Successive substitutions in an antibody Fv against a helix-turn-helix protein

The target was a helix-turn-helix domain-containing protein from Amycolatopsis.

Target sequence: MSYTEFCDAGSSVFLTIRQTAWLLGVSESRVSWAIRVGLLRAVRRRSRVAIPVADVQRVLAGGDVR

Starting Fv: VH: QVQLQESGPGLVKPSETLSLTCTVSGGSSPMRSFGWGWIRQPPGKGLEWIGSISYSRKTTYNPSLKSRVTISVDTSKNQFSLKMNSMTAADTAVYYCARFTVRPRSGGGNLLYLHIEYWGQGTLVTVSS VL: QSALTQPPSVSGAPGQRVAISCTGSSANIGEIGGVHWYQQLPRTAPKLLIYGNSDRASGVPDRFSGSQSGTSASLVITGLQPEDEADYFCQSDDYDTDERVFGTGTKVTVL

Predicted complex (target, then binder):
Amino acid sequence: MSYTEFCDAGSSVFLTIRQTAWLLGVSESRVSWAIRVGLLRAVRRRSRVAIPVADVQRVLAGGDVR
Amino acid sequence: QVQLQESGPGLVKPSETLSLTCTVSGGSSPMRSFGWGWIRQPPGKGLEWIGSISYSRKTTYNPSLKSRVTISVDTSKNQFSLKMNSMTAADTAVYYCARFTVRPRSGGGNLLYLHIEYWGQGTLVTVSS
Amino acid sequence: QSALTQPPSVSGAPGQRVAISCTGSSANIGEIGGVHWYQQLPRTAPKLLIYGNSDRASGVPDRFSGSQSGTSASLVITGLQPEDEADYFCQSDDYDTDERVFGTGTKVTVL
């Protein structure tokens, strides 16, 4: 998924751990940690971990949402 | 402006359960957060993280306290709570509630780390017979 | 659970520079580590000073700066003022244990 596609993504879009790590600029291990502590939700789809794009967008918005 | 205020008993007998509540007020969406948590500080000593609960209700606890700690959130009341069983004199401390956030880096990009955006005023809990 | 290591105290005269180290491990202060710093004035709650290694919280003067390298972070105060006399705590997350880890704390004394 390109950055432009991510910015335009609808609420039903899901990302892999690798895509999420690339978009956030962090390691895959850091993404896995974020899932474990509840910063990112994760669902299993077709035996793979999938992260709602909305959760990744929420993290990128961060403290700007006051 | 968002404000956090602890409430609960200042004195607890040994072996009893501590119950503290943090009330969040101010701002247009006071419970809009990435997570909430509790930290304590024994008098004259350092800070110890007790535990946290995320917006998705995932809990994470200090392993040394995990067996006796429960953290919960009630967004309808703008509150989150701490229960700690089996209190001893070693648990005497100032207890702080906290609200966590993720903020974008000033130079662009974002890192997946939580920092404490707001601290409560703190409440002293003394465990004494 | 391990604490991040800080010197117990540092001191300086008004106008001088002091530096506070914060040492951890690759599991908590890593390549893209998120080290945060809190200032605790006497008998008050801590407040956020620096987040994400180097970003200042709102209202924090630019004489406070933070940095990270390897498994260590540093808080530097330039132009030291009497009101900077406080305890300073670093904090990070440990992604092996999922703990929030505080430093041991540093008392800054203004001479």

All structures and outcomes here were computed rather than measured, and real binding may differ.

Round 1 tried H:Y55F + H:L111F (H: and L: mark the heavy and light chains, target residues have no prefix, and each chain is numbered sequentially). In simulations of the complex, this variant was predicted to bind far less favorably than the starting design. H:Y55 had hydrogen-bonded to D55 and the L39 backbone while lying against L39, R41 and R58, whereas H:L111 only grazed V26. Phenylalanine lacks tyrosine's hydrogen-bonding hydroxyl, but the variant could not be placed reliably, so neither substitution could be singled out.

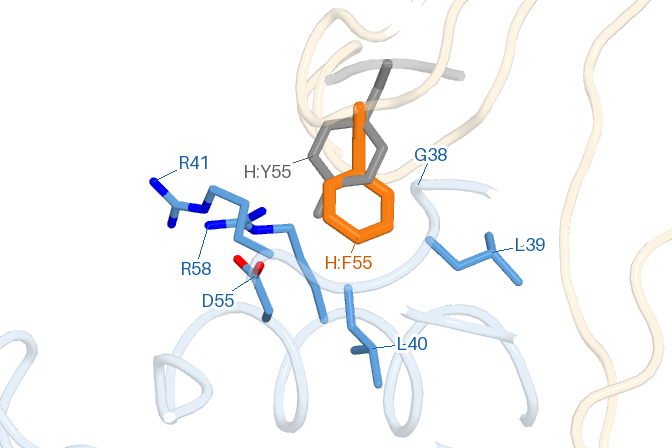
H:Y55F near target L39, R41, D55 and R58, with the old side chain gray, the new one orange and target residues blue. In every panel, a dashed line is a polar contact in that particular model; the text follows the consensus of the predictions, so the two can differ.

Round 2 tried H:S33N. Judged against the starting design, its predicted hold was firmer, and it became the current lead. The serine's backbone had hydrogen-bonded to R58, while the asparagine merely brushed V65. The benefit may have been indirect: H:T101 gained a hydrogen bond to the G62 backbone and H:V102 reached V59, although H:Y55 no longer rested on L39.

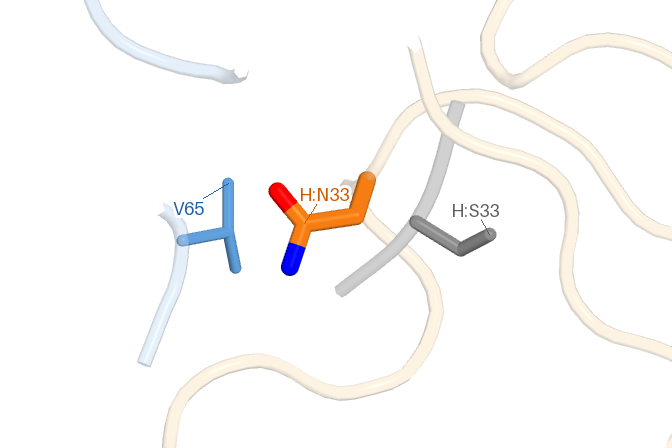
H:S33N beside target V65.

Round 3 evaluated L:D93V + L:R100M, which greatly hurt predicted binding. L:D93 had lain against W33, and L:R100 had no consistent target contact. No dependable binding arrangement emerged. Removing two charges may have disturbed the third light-chain loop, but the contacts did not establish a cause.

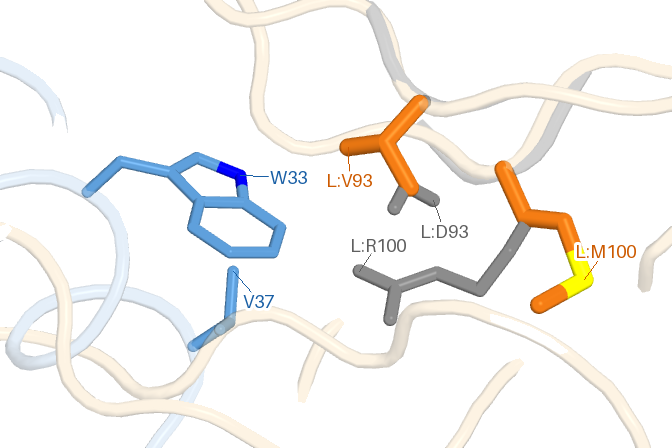
L:D93V + L:R100M laid onto the earlier design's pose, near target W33 and V37.

In round 4, the H:K58S + H:R103H + H:P104V variant was modelled as binding less favorably than the current lead. H:V104 settled against V59, which the proline had only skimmed. However, H:H103 lost the arginine's salt bridge to D64, and the short H:S58 kept little of the lysine's contact with G38. These and other losses probably outweighed the valine's packing and a new salt bridge between L:E31 and R30.

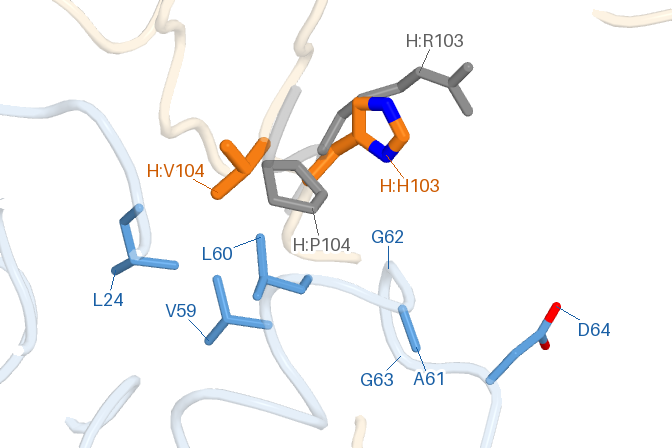
H:R103H + H:P104V near target V59, L60 and D64.

Round 5 introduced H:F34V + H:Y113F, and the predicted hold was much looser than the current lead's. H:F34 had rested on R58 and H:Y113 on R30, each pairing an aromatic ring with an arginine. Valine cannot offer such a broad face, which may have mattered, but the new complex was too uncertain to confirm this.

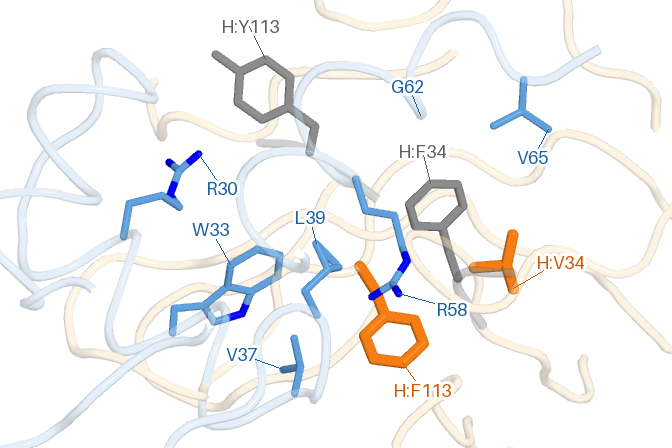
H:F34V + H:Y113F laid onto the earlier design's pose, near target R30, W33 and R58.

Round 6 assessed H:S56A + H:T101D + H:Y113F, which sharply weakened computed binding. The original residues had contacted R41, the G62 backbone and R30, respectively, and the variant found no trustworthy placement. A charged aspartate cannot donate a hydrogen bond as threonine can, which was one possible explanation.

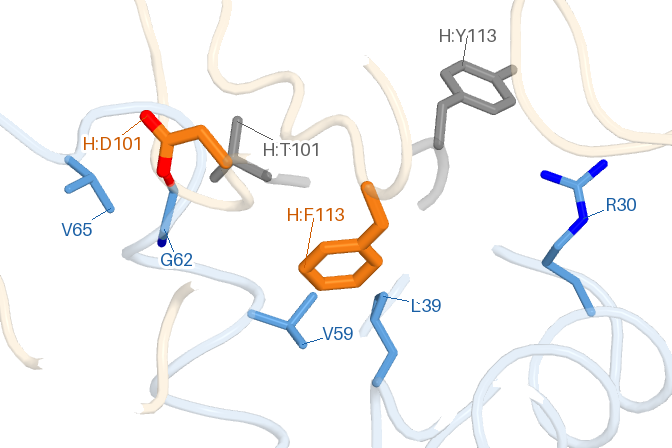
H:T101D + H:Y113F laid onto the earlier design's pose, near target R30, V59 and G62.

In round 7, the H:G35F + H:P104V + H:S106R variant was predicted to bind more favorably, and all three substitutions joined H:S33N in the current lead. Where glycine had made no lasting contact, H:F35 covered V37, G38 and L39. H:V104 met target L24 and V59, and H:R106 reached L60, where serine had lacked a partner. Covering these nonpolar surfaces plausibly repaid the loss of hydrogen bonds to G62 and R30. H:P104V had also appeared in round 4, so it did not guarantee a gain.

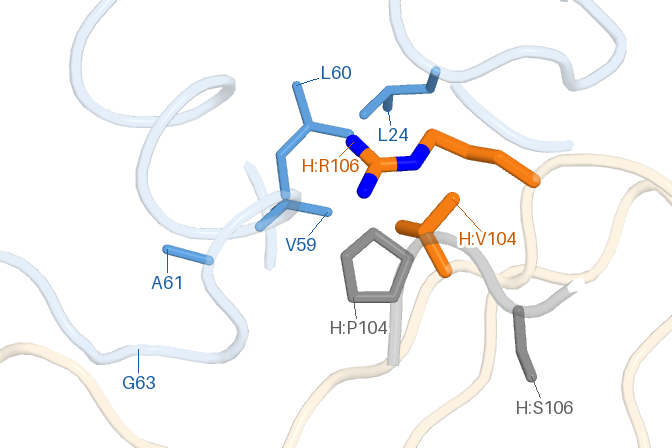
H:P104V + H:S106R near target L24, V59 and L60.

Round 8 tried H:S54Y alone. Compared with the current lead, its expected grip was looser. Serine had sat against G38; tyrosine also touched L39, but the antibody shifted. H:R57 came close to the similarly charged R41, and hydrogen bonds to D64 and the V65 backbone disappeared. The ring was probably too bulky here, so an extra local contact came at a cost elsewhere.

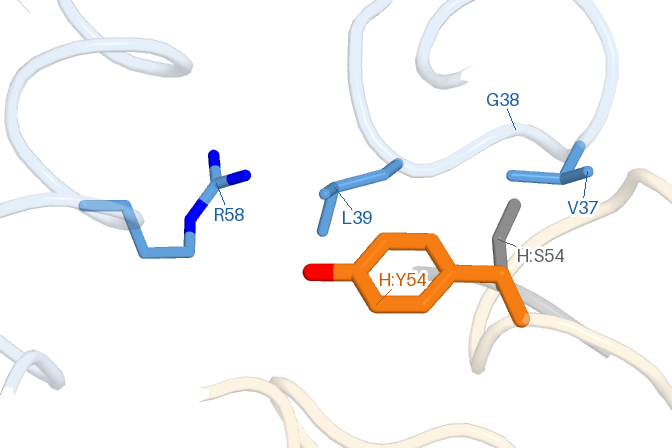
H:S54Y near target V37, G38 and L39.

Round 9 examined H:F34Q + H:Y55L + L:D98Q, which severely hurt predicted binding. H:F34 had touched G63, H:Y55 had hydrogen-bonded to R41, D55 and R58, and L:D98 had formed a salt bridge with R36. The new contacts could not be resolved. Leucine has no polar side-chain group and glutamine no charge, so several anchors may have gone at once.

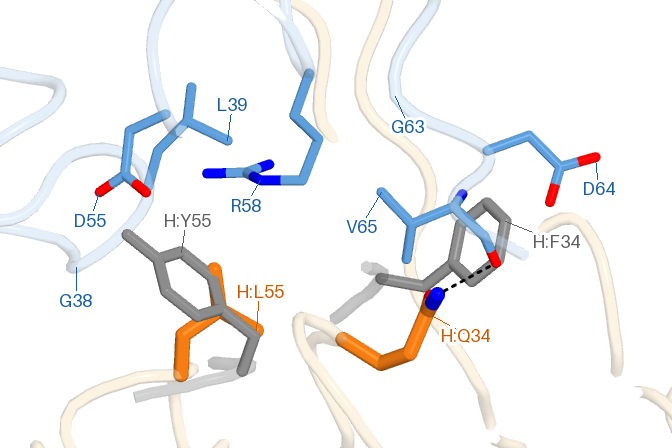
H:F34Q + H:Y55L near target D55, R58 and G63.

In round 10, H:S29Y + H:K58H + L:D98K was computed to bind less favorably than the current lead. The antibody adopted a different pose. H:Y29 met C7 and D8 instead of D64, and H:H58 bonded to the backbone of target L24 instead of I35 and R36. L:K98 only brushed G25 and V26. Replacing the acidic partner of R36 with a positive charge may have encouraged the move.

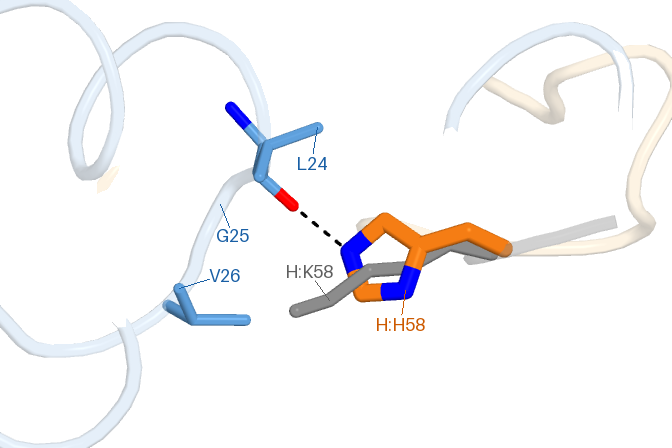
H:K58H near target L24, G25 and V26, with the old binder laid onto the new pose.

Round 11 brought L:I32D + L:Y95M. The predicted hold was firmer, and both entered the current lead. L:I32 had bonded to R30 through its backbone; the aspartate lay against V26 and R30 and hydrogen-bonded to the side chain and backbone of S27. The flexible methionine kept the tyrosine's contacts with R30, W33 and R36 and added S29. L:D93 also gained a salt bridge to R30, suggesting that this polar, positively charged patch suited acidic partners.

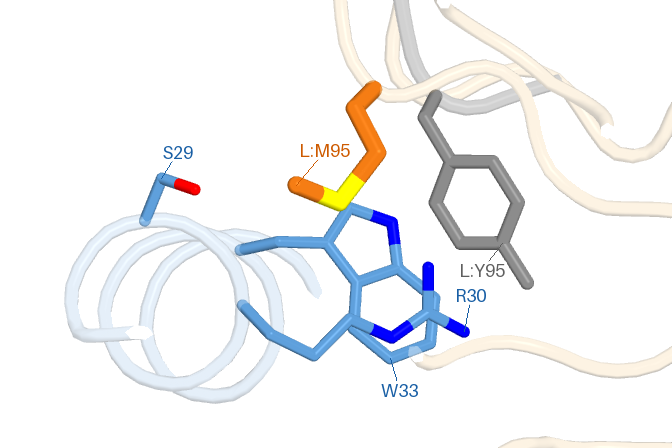
L:Y95M near target S29, R30 and W33.

Round 12 evaluated H:S54H + H:R103E + L:D32L, which hurt modelled binding. H:H54 contacted V65 instead of G38. H:E103 lost the arginine's hydrogen bonds to the V65 and R66 backbones, and L:L32 retained only the V26 contact. Glutamate cannot donate those bonds and leucine cannot accept any through its side chain, so lost polar pairing was a likely contributor.

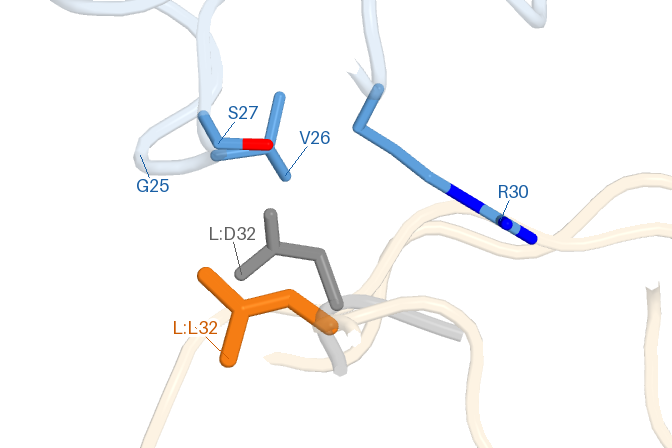
L:D32L near target V26, S27 and R30.

In round 13, L:D93R + L:D98G was predicted to bind far less favorably than the current lead. The aspartates had formed salt bridges with R30 and R36 while touching W33 and V37. No reliable complex emerged, plausibly because both bridges were removed and a positive charge was introduced next to where R30 had sat.

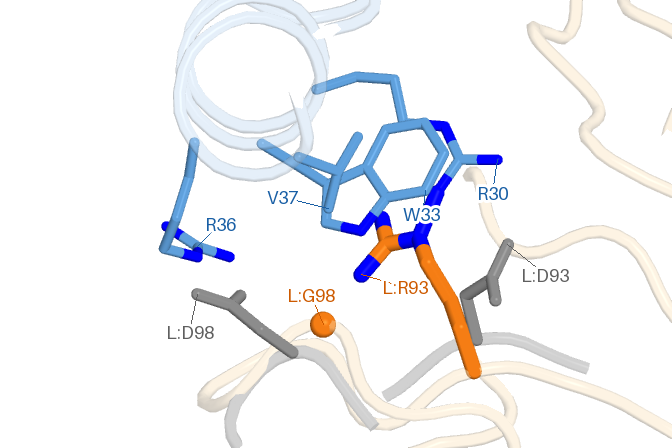
L:D93R + L:D98G near target R30, W33, R36 and V37.

Round 14 combined H:Y55F + H:N110G + H:Y113F. Its expected hold was firmer, making it the current lead. H:F55 traded hydrogen bonds to D55 and R58 for nonpolar contact with L39. H:G110 gave up a hydrogen bond to the G25 backbone, and H:F113 grazed R30 and W33 as tyrosine had. Elsewhere, H:V104 added G63. These contacts only partly explained the gain. Both phenylalanines had appeared in earlier losing variants, suggesting that those losses depended on the accompanying substitutions or the surrounding interface.

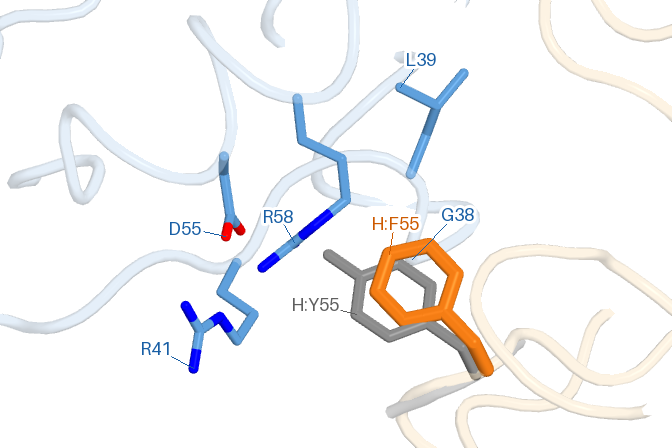
H:Y55F near target L39, D55 and R58.

Round 15 assessed H:P30D + H:S56T, which neither clearly helped nor hurt predicted binding, so the current lead stayed. Neither H:P30 nor its replacement engaged the target consistently. H:T56 leaned on R41 where serine had skimmed G38, apparently too small a change to matter.

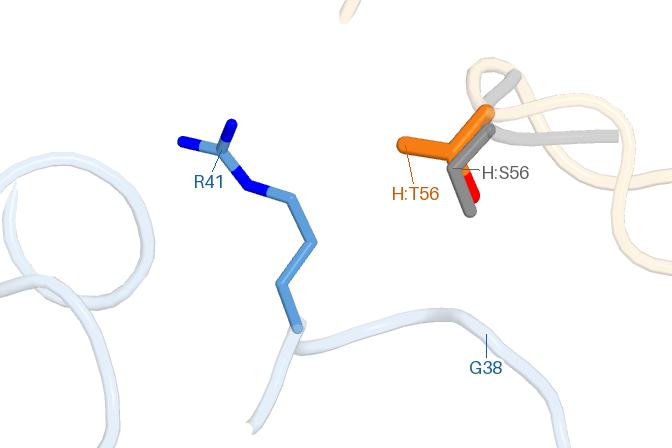
H:S56T near target G38 and R41.

The best design was that of round 14, predicted to bind far better than the start. It carried H:S33N + H:G35F + H:Y55F + H:P104V + H:S106R + H:N110G + H:Y113F + L:I32D + L:Y95M.

Final Fv: VH: QVQLQESGPGLVKPSETLSLTCTVSGGSSPMRNFFWGWIRQPPGKGLEWIGSISFSRKTTYNPSLKSRVTISVDTSKNQFSLKMNSMTAADTAVYYCARFTVRVRRGGGGLLFLHIEYWGQGTLVTVSS VL: QSALTQPPSVSGAPGQRVAISCTGSSANIGEDGGVHWYQQLPRTAPKLLIYGNSDRASGVPDRFSGSQSGTSASLVITGLQPEDEADYFCQSDDMDTDERVFGTGTKVTVL

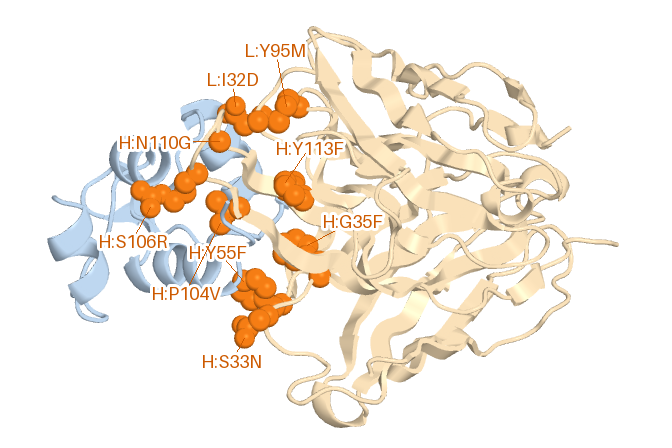
The final complex, with the target pale blue, the binder pale orange and side chains that differ from the start as orange spheres.

Overall, the predictions favored nonpolar heavy-chain coverage of two target patches: H:F35, H:F55, H:V102 and H:L112 around L39, and H:V104 with the long side chain of H:R106 across L24, V59 and L60. On the light chain they favored acidic residues, with L:D32 at S27, L:D93 at R30 and L:D98 at R36, while hydrophobic L:M95 joined H:L114 against W33. Beside G38 they favored the small H:S54.

The predictions disfavored bulk at H:S54 and every variant that removed one of those three aspartates or replaced H:F34, H:K58 or H:R103. Because most substitutions came in groups, these preferences remained largely inferences, with only H:S33N and H:S54Y tested alone. Taken together, they pointed to covering the target's hydrophobic patches, keeping acidic partners for R30 and R36, and avoiding crowding at G38.